# Shaping a minibinder against a YHS domain-containing protein

Target, a YHS domain-containing protein from Pseudomonadota: MSADRNIEATFCFADIAGYTALTDTHGELAAADLVDEFVELIGKSVGSRGHLQSLTGDCAFLIFSDPLVAIDALSALYRLVADRQNFPVIRAGLHHGSSLYRGNSHFGSAVNIAARIAAQAIGGQILCSKQIADMIVQAGLADIAVKHQGAVLLKNLPQPIDLYELVLSGSSRQYAIDPVCKMQVDTQRAAGDLHFNDRTYWFCSLACVERFAKQPSSYIQV

Starting binder, 65 residues: SNLSWFDRIRRAVDRLRRRFLAGEPDFVPPPITIPFFDPDGLLRHLIIHAARDDNGNVRYWFLLQ

Computed backbone of the complex, before any changes:
């Protein structure tokens, strides 16, 4: 009761893109193993620079002292994920603001905004609010490009918020995203690929090839 | 026979593999074509190829038409 206080922090939500499709395609035990690996990678990338406040299913809530610390940790996480064989694509959203700290928990609009920004991300994206984007640009980080995505009206907010994508410099490895299960596939080590309508698609398994071939429109973004 | 769609793909890949490995080092077996109707009733073809990559490993690739 006497320890209620406002805390200024950078709030991050990160999750595995396509978790439902991954569970359906590879089974619940394999999906749970991937979440365990995700938590391990978070631990290696975040270290003592922030903390994993909670994990709900595949969605991790991370808290950092400031945006530059957060993006440094996220950059490390995204590199570890990109280097992991047969690991799913992740997505993340960032927002910096004040929260009410009570009972070892964080409450308030800043936390909710971060979660809703993350929900706007597609697999592989990092999205953030303007304050974070401005700090990244001002810091002049060579490995991060900032792209304005436009204003988006988030659920239960009275005004649109400007969203920015943080684009990390990629590794030299070539990966593709299996359109069915959303796993990263190493195109140099894959058993095969599929050509359809002048595009090439890569798959982790014949089961994914079979599903795609039956109805490609179910798995191609529109 | 009335093999499942997945069994047809698996058998085709196995057939290409056996023919590929039984042939001369430079032999490339003809592709296998599996016709089927998609959910909209459109006739489609899944064409399955096998070839060696630059490292000599057998690779499979598919063409959906």
């Amino acid at each position: 009761m006497s320890a209620d206080r406002n805390i200024e922090a950078t709030f991050c939500f990160a999750d595995i893109a396509g978790y439902t499709a991954l569970t359906d395609t590879h089974g619940e035990l394999a999906a749970a193993d991937l979440v365990d690996e995700f938590v391990e990678l978070i631990g290696k990338s975040v270290g003592s620079r922030g903390h994993l406040q909670s994990l709900t299913g595949d969605c991790a809530f991370l808290i950092f002292s400031d945006p530059l610390v957060a993006i440094d940790a996220l950059s490390a996480l995204y590199r570890l994920v990109a280097d992991r064989q047969n690991f799913p694509v992740i997505r993340a959203g960032l927002h910096h603001g004040s929260s009410l700290y009570r009972g070892n928990s964080h409450f308030g609009s800043a936390v909710n905004i971060a979660a809703r920004i993350a929900a706007q991300a597609i697999g592989g994206q990092i999205l953030c609010s303007k304050q974070i984007a401005d700090m990244i640009v001002q810091a002049g980080l060579a490995d991060i490009a900032v792209k304005h995505q436009g204003a988006v009206l988030l659920k239960n907010l009275p005004q649109p918020i400007d969203l920015y994508e943080l684009v990390l410099s990629g590794s030299s490895r070539q990966y593709a995203i299996d359109p069915v299960c959303k796993m990263q596939v190493d195109t140099q080590r894959a058993a095969g690929d599929l050509h359809f309508n002048d595009r090439t698609y890569w798959f982790c398994s014949l089961a994914c090839v079979e599903r795609f071939a039956k109805q490609p429109s179910s798995y191609i973004q529109v | 026979s009335n093999l499942s769609w997945f069994d047809r793909i698996r058998r085709a890949v196995d057939r290409l593999r056996r023919r590929f490995l039984a042939g001369e080092p430079d032999f490339v077996p003809p592709p296998i074509t599996i016709p089927f109707f998609d959910p909209d009733g459109l006739l489609r073809h899944l064409i399955i190829h096998a070839a060696r990559d630059d490292n000599g490993n057998v690779r499979y690739w598919f063409l959906l038409q």

The target site consists of a loop (Q188 to A191), a strand (G192 to F196) and a mostly helical stretch (L206 to P216). The binder's strand 3 pairs with the target strand, while its helix 1 lies against the helical stretch. Below, residues numbered up to 65 are the binder's, and those with three-digit numbers are the target's.

All structures and changes in binding here are computed, not measured. Each round edits the best design so far and is compared with it.

## Around the target strand

Q: What does R44->E, in binder strand 2, do?

A: It ranks worse and is dropped. R44 rests against target F196, whereas the variant cannot be placed reliably on the target. Arginine's long chain and flat, positive tip probably suit an aromatic ring better than a shorter acid does.

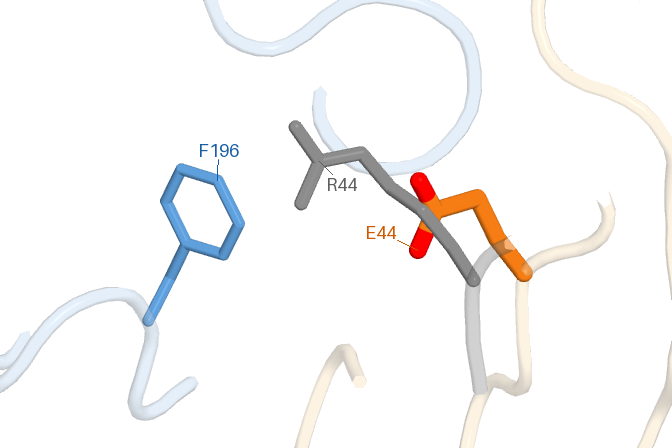
R44->E beside target F196, with the old side chain in gray, the new one in orange and the target in blue. Dashes in these pictures mark polar contacts in a single prediction; only those that persist from model to model count as bonds in the text.

Q: How does R44->W fare at the same position?

A: It also underperforms in silico, so R44 stays. No dependable binding mode emerges to replace the one with arginine against F196. A large ring is apparently no substitute for arginine's flexibility or charge.

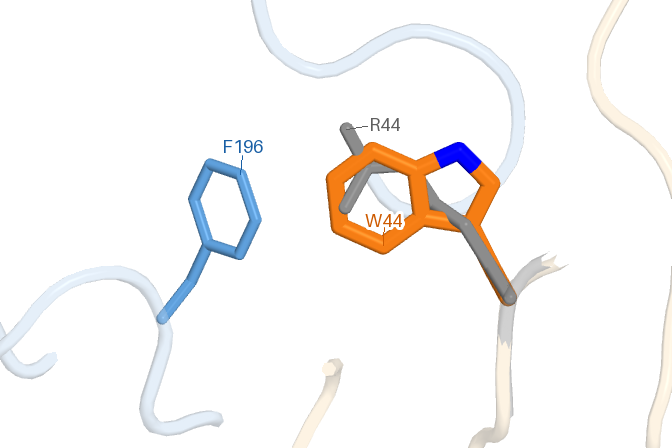
R44->W near target F196, with the variant laid onto the earlier design's pose.

Q: What follows from F62->H, in strand 3?

A: The design ranks far worse, and F62 is retained. F62 makes backbone hydrogen bonds with target D193 and H195 and sets its ring against L194, L206 and V209. With histidine, the binder's placement becomes uncertain, plausibly because a polar ring suits this greasy patch poorly.

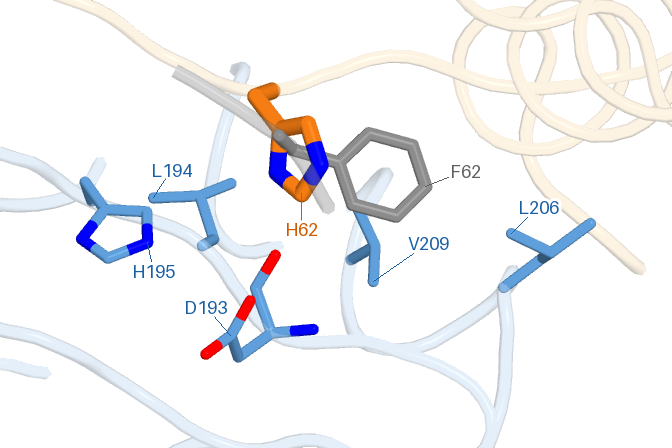
F62->H laid onto the earlier pose, among target D193, L194, H195, L206 and V209.

## Around target K214 and Q215

Q: What happens with P39->D, in a loop, plus L63->Y, in strand 3?

A: The pair is predicted to improve binding and is carried forward. P39 touches only Q215, while D39 also meets K214 and forms a backbone hydrogen bond with it. Y63 lies against H195, as leucine does. Elsewhere, D38 gains contact with K214, and L64 with F212. Replacing proline frees a backbone NH and may relax the loop, but neither edit is tested alone.

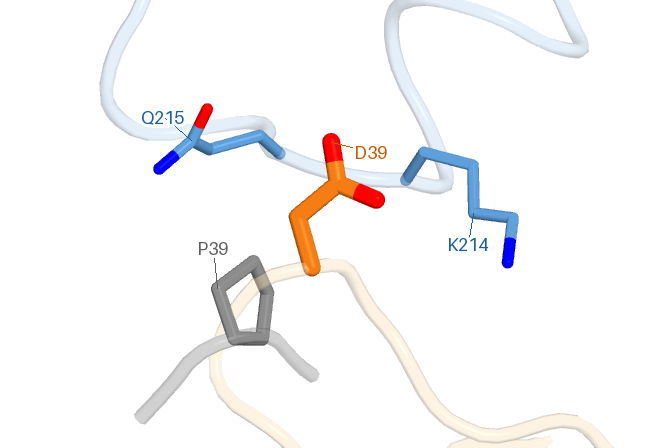
P39->D beside target K214 and Q215.

Q: What about F36->Y and D38->E, both in strand 1?

A: Together they are expected to hurt, and neither is kept. F36 touches A213 and K214; tyrosine stays on A213 and hydrogen-bonds to its backbone, but leaves K214. E38 keeps aspartate's contact with K214 and adds P216. These mixed changes do not clearly explain the decline.

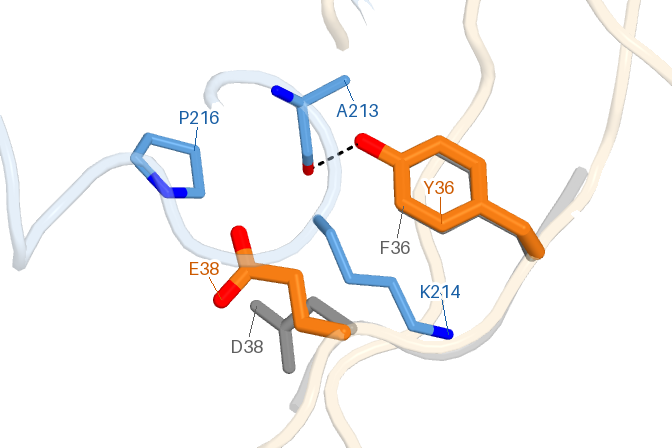
F36->Y and D38->E with target A213, K214 and P216.

## Binder strand 3, helix 1 and their neighbours

Q: How does W61->K, in strand 3, compare?

A: It outperforms the best design so far in silico and takes its place. Tryptophan simply leans on target D193, whereas lysine forms a salt bridge, probably a better use of an acidic neighbour. Hydrogen bonds are also gained from W5, R59 and Y60 to the backbones of E210, A190 and A191, respectively.

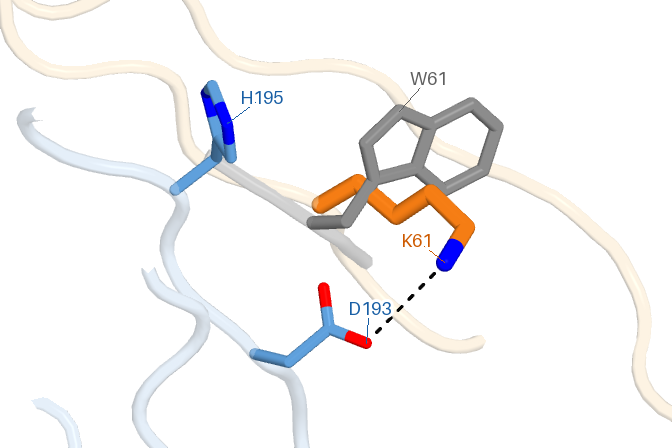
W61->K beside target D193 and H195.

Q: What do F62->L and Y63->F do to strand 3?

A: The ranking is essentially unchanged, so the pair is not adopted. L62 preserves the backbone pairing and the L194 contact, but no longer reaches L206 or V209. F63 sits on H195 as tyrosine does. Helix 1 loses some contacts and gains others, and R59 adds a hydrogen bond to R189, so the effects may cancel.

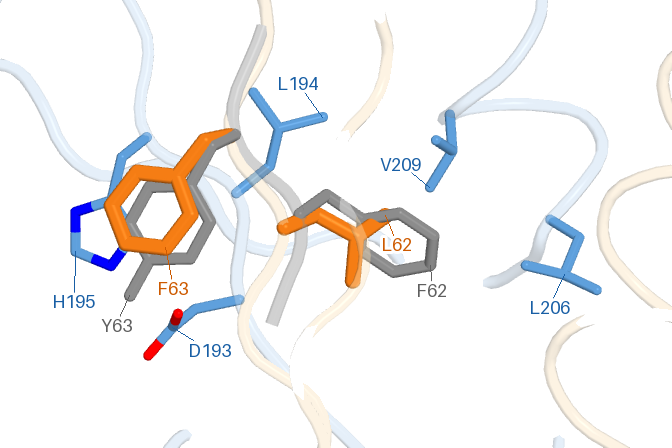
F62->L and Y63->F with target D193, L194, H195, L206 and V209.

Q: What comes of F37->N, R44->K and R59->V, one in each strand?

A: This set ranks worse and is discarded. N37 keeps the backbone hydrogen bond to K214. However, K44 lets go of F196, and V59 loses arginine's hydrogen bonds to the backbones of T187 and A190. L64 also slips off F212. Losing either arginine could contribute.

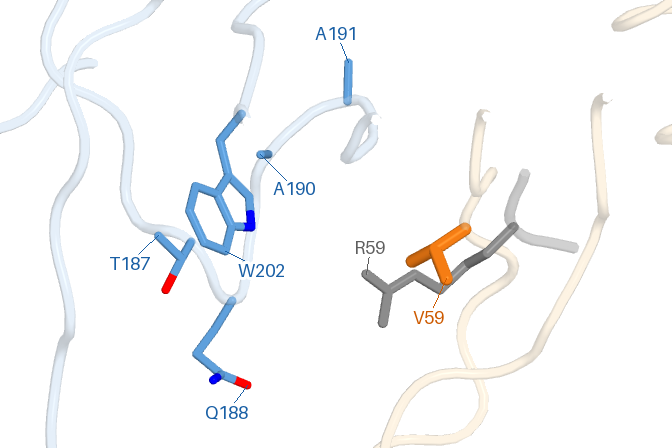
R59->V near target T187, Q188, A190, A191 and W202.

Q: How do F6->M in helix 1, F37->A in strand 1 and L64->V in strand 3 fare?

A: They are predicted to impair binding greatly and are left behind. Before the edits, F6 covers L206, A207 and E210, the F37 backbone bonds to K214, and L64 nestles against F196, F212 and A213. The variant has no trustworthy placement. Shrinking three hydrophobic side chains may remove too much packing.

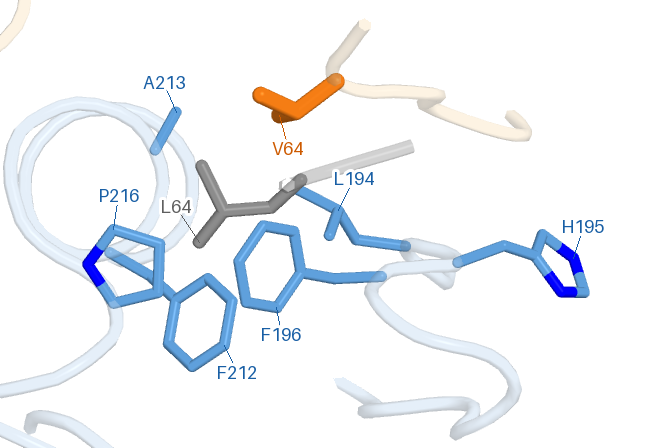
L64->V among target L194, H195, F196, F212, A213 and P216.

Q: What if W5->H, in helix 1, accompanies F62->H?

A: The pair underperforms in silico and is not kept. W5 touches E210 and K214, but H5 finds no lasting partner. H62 keeps the strand pairing, L194 and V209, yet loses L206, as does F6. A new salt bridge from R10 to E210 apparently cannot compensate. The contacts do not explain why this setback is milder than that of F62->H alone in the starting design.

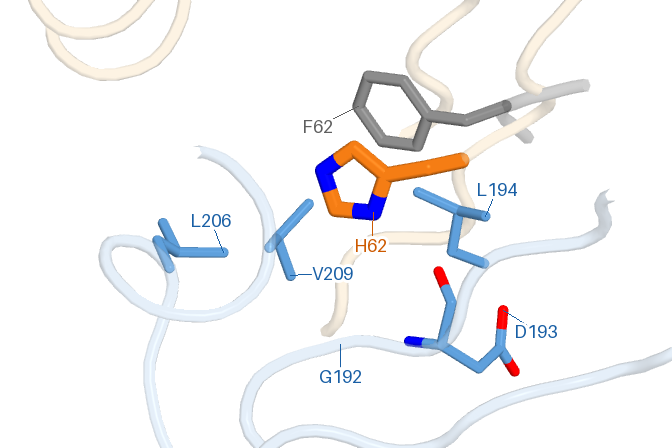
F62->H with target G192, D193, L194, L206 and V209.

Q: What results from D53->E in strand 2, with F62->V and L64->E?

A: The variant ranks far worse and is set aside. D53 only grazes Q188, whereas F62 and L64 both pair with the target strand and cover hydrophobic residues. After the edits, no reliable complex is predicted. Less bulk at 62 and a charge facing F196 and F212 are plausible causes, though neither is isolated.

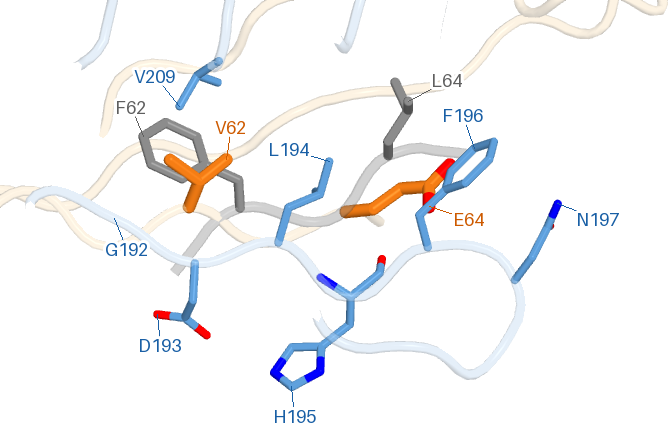
F62->V and L64->E along target G192 to N197, with V209.

Q: What about R10->L and V13->F in helix 1, together with L64->V?

A: The combination is expected to hurt badly, and none of it is retained. R10 brushes L206 and V13 rests on it, but the variant's position is unresolved. Phenylalanine may crowd the helix, or valine may fall short of leucine's partners F196, F212 and A213.

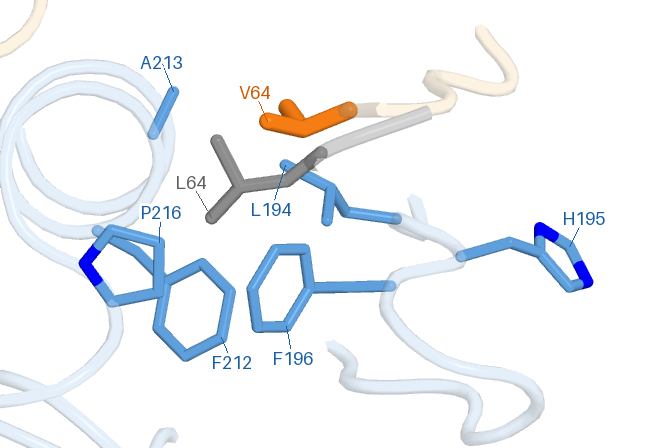
L64->V facing target L194, H195, F196, F212, A213 and P216.

Q: What do W5->Q and I9->Q do in helix 1?

A: They underperform severely in silico and are dropped. W5 and I9 both lie against E210, while neither glutamine holds a contact. F6 and V13 come away from L206, and binder D7 ends up near the like-charged E210. Making this face polar probably unseats the helix.

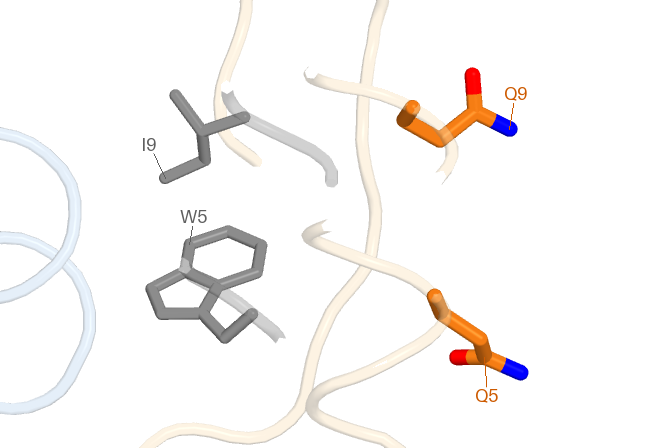
W5->Q and I9->Q, with the old binder laid onto the new pose and no target residue close enough to draw.

Q: How does strand 3 respond to R59->A, F62->M and L64->G?

A: The design ranks far worse, so all three are rejected. The original residues bond to the target loop and cover the hydrophobic surface around L194 and F196; the variant cannot be positioned with confidence. Alanine lacks arginine's hydrogen-bonding tip, and glycine has no side chain and tends to destabilize strands, so several losses may add up.

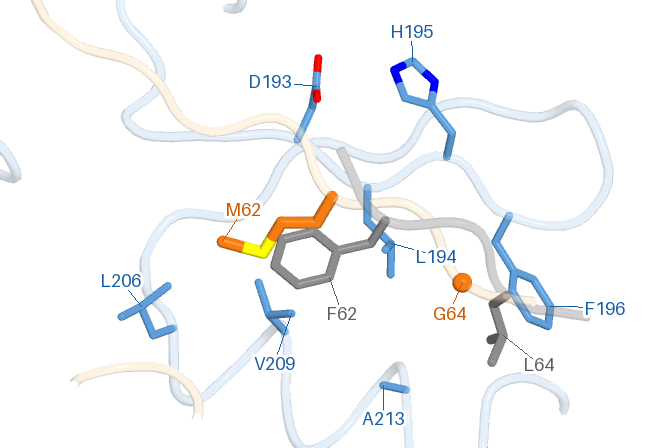
F62->M and L64->G with target D193 to F196, L206, V209 and A213.

## The target helix and the adjoining strand

Q: What is the effect of F36->W, in strand 1?

A: It is predicted to impair binding, and F36 remains. Tryptophan fails to hold phenylalanine's contacts with A213 and K214, and F37 loses its backbone bond to K214. New contacts, W5 with A213 and D40 with Q215, seem insufficient. As with tyrosine, the larger side chain may fit less well.

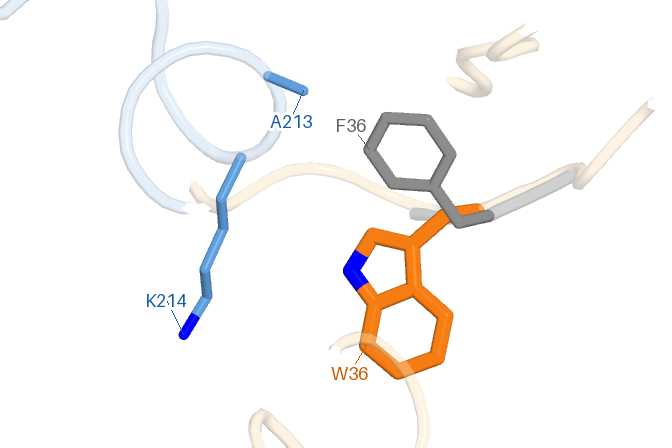
F36->W beside target A213 and K214.

Q: What is the effect of W5->L, in helix 1?

A: It is expected to help and joins the best design so far. Leucine keeps the packing against E210 and K214, although hydrogen bonds from W5 to E210 and from F37 to K214 disappear. The contacts alone do not explain the gain. A compact nonpolar group may suit the carbon stems of these charged residues better than tryptophan or a polar side chain.

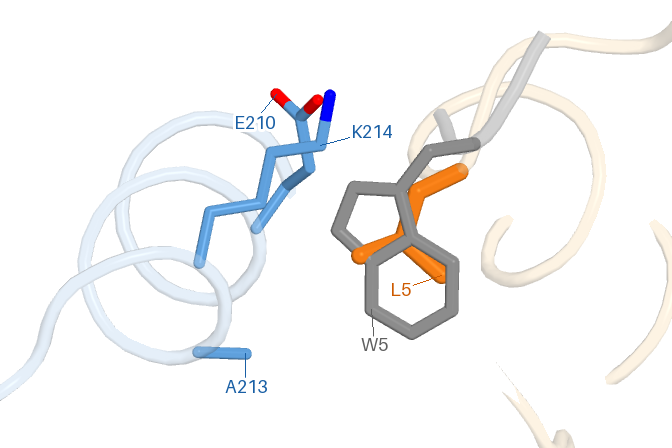
W5->L beside target E210, A213 and K214.

Q: What happens when K61->H, F62->L and Y63->F come together in strand 3?

A: The trio ranks better and is carried forward. H61 replaces the salt bridge to D193 with a hydrogen bond and packing. L62 keeps the pairing and L194 while giving up L206 and V209, and F63 stays on H195. Helix 1 trades contacts: F6 gains a backbone bond to E210 and R10 meets L206, as I9 leaves E210 and V13 leaves L206. The edits at 62 and 63 are neutral together in an earlier round, which suggests a role for H61, but position 5 also differs between the two rounds.

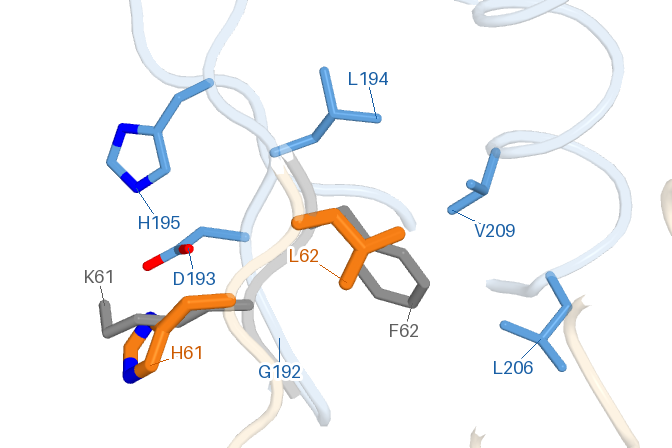
K61->H and F62->L with target G192 to H195, L206 and V209.

Q: How does D38->Y, in strand 1, fare?

A: It underperforms in silico, so D38 stays. Tyrosine keeps the K214 contact and adds P216, but D39 stops packing against K214 and R44 leaves F196. The earlier E38 variant also reaches P216 and ranks worse, so extra reach here may cost more than it earns.

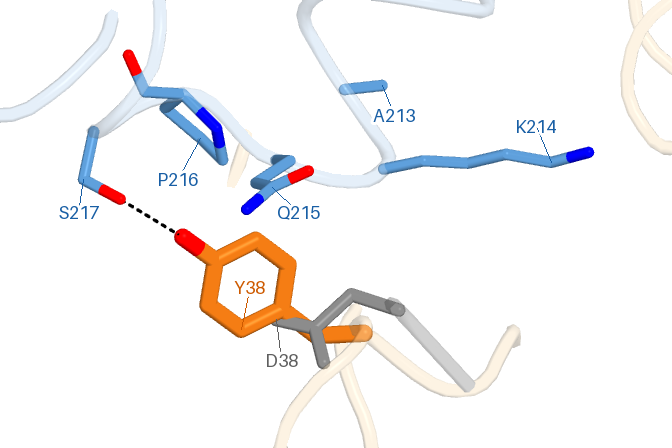
D38->Y near target A213 to S217.

## What this target wants

The best design overall carries W5->L, P39->D, W61->H, F62->L and L63->F. It ranks far better than the start, and its interface is predicted with confidence.

Its sequence: SNLSLFDRIRRAVDRLRRRFLAGEPDFVPPPITIPFFDDDGLLRHLIIHAARDDNGNVRYHLFLQ

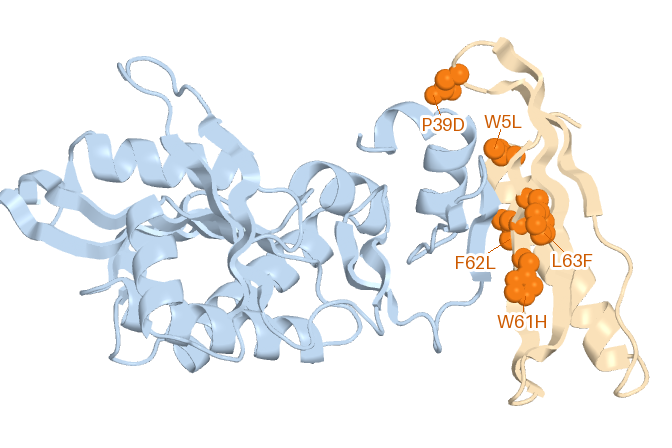
The whole final complex, with the target in pale blue, the binder in pale orange and side chains that differ from the start as orange spheres.

The predictions favor a binder strand whose backbone pairs with target A191, D193 and H195 through positions 60, 62 and 64. Position 62 does best with leucine or phenylalanine against L194, and 64 with leucine against F196, F212 and A213. Every replacement at 64 ranks far worse, though always alongside other edits. Between these anchors, an aromatic ring at 63 sits on H195. Position 61 suits a polar partner for D193, such as histidine or lysine, while arginines at 44 and 59 engage F196 and the target loop.

Along the target's helical stretch, the predictions favor a nonpolar face of L5, F6 and I9, with phenylalanine at 36 against A213 and small aspartates at 38 and 39 beside K214. They disfavor making that face polar, histidine at 62, glutamate or tryptophan at 44, and extra bulk at 36 or 38. A new hydrogen bond or salt bridge is no guarantee of better predicted binding when packing is lost elsewhere.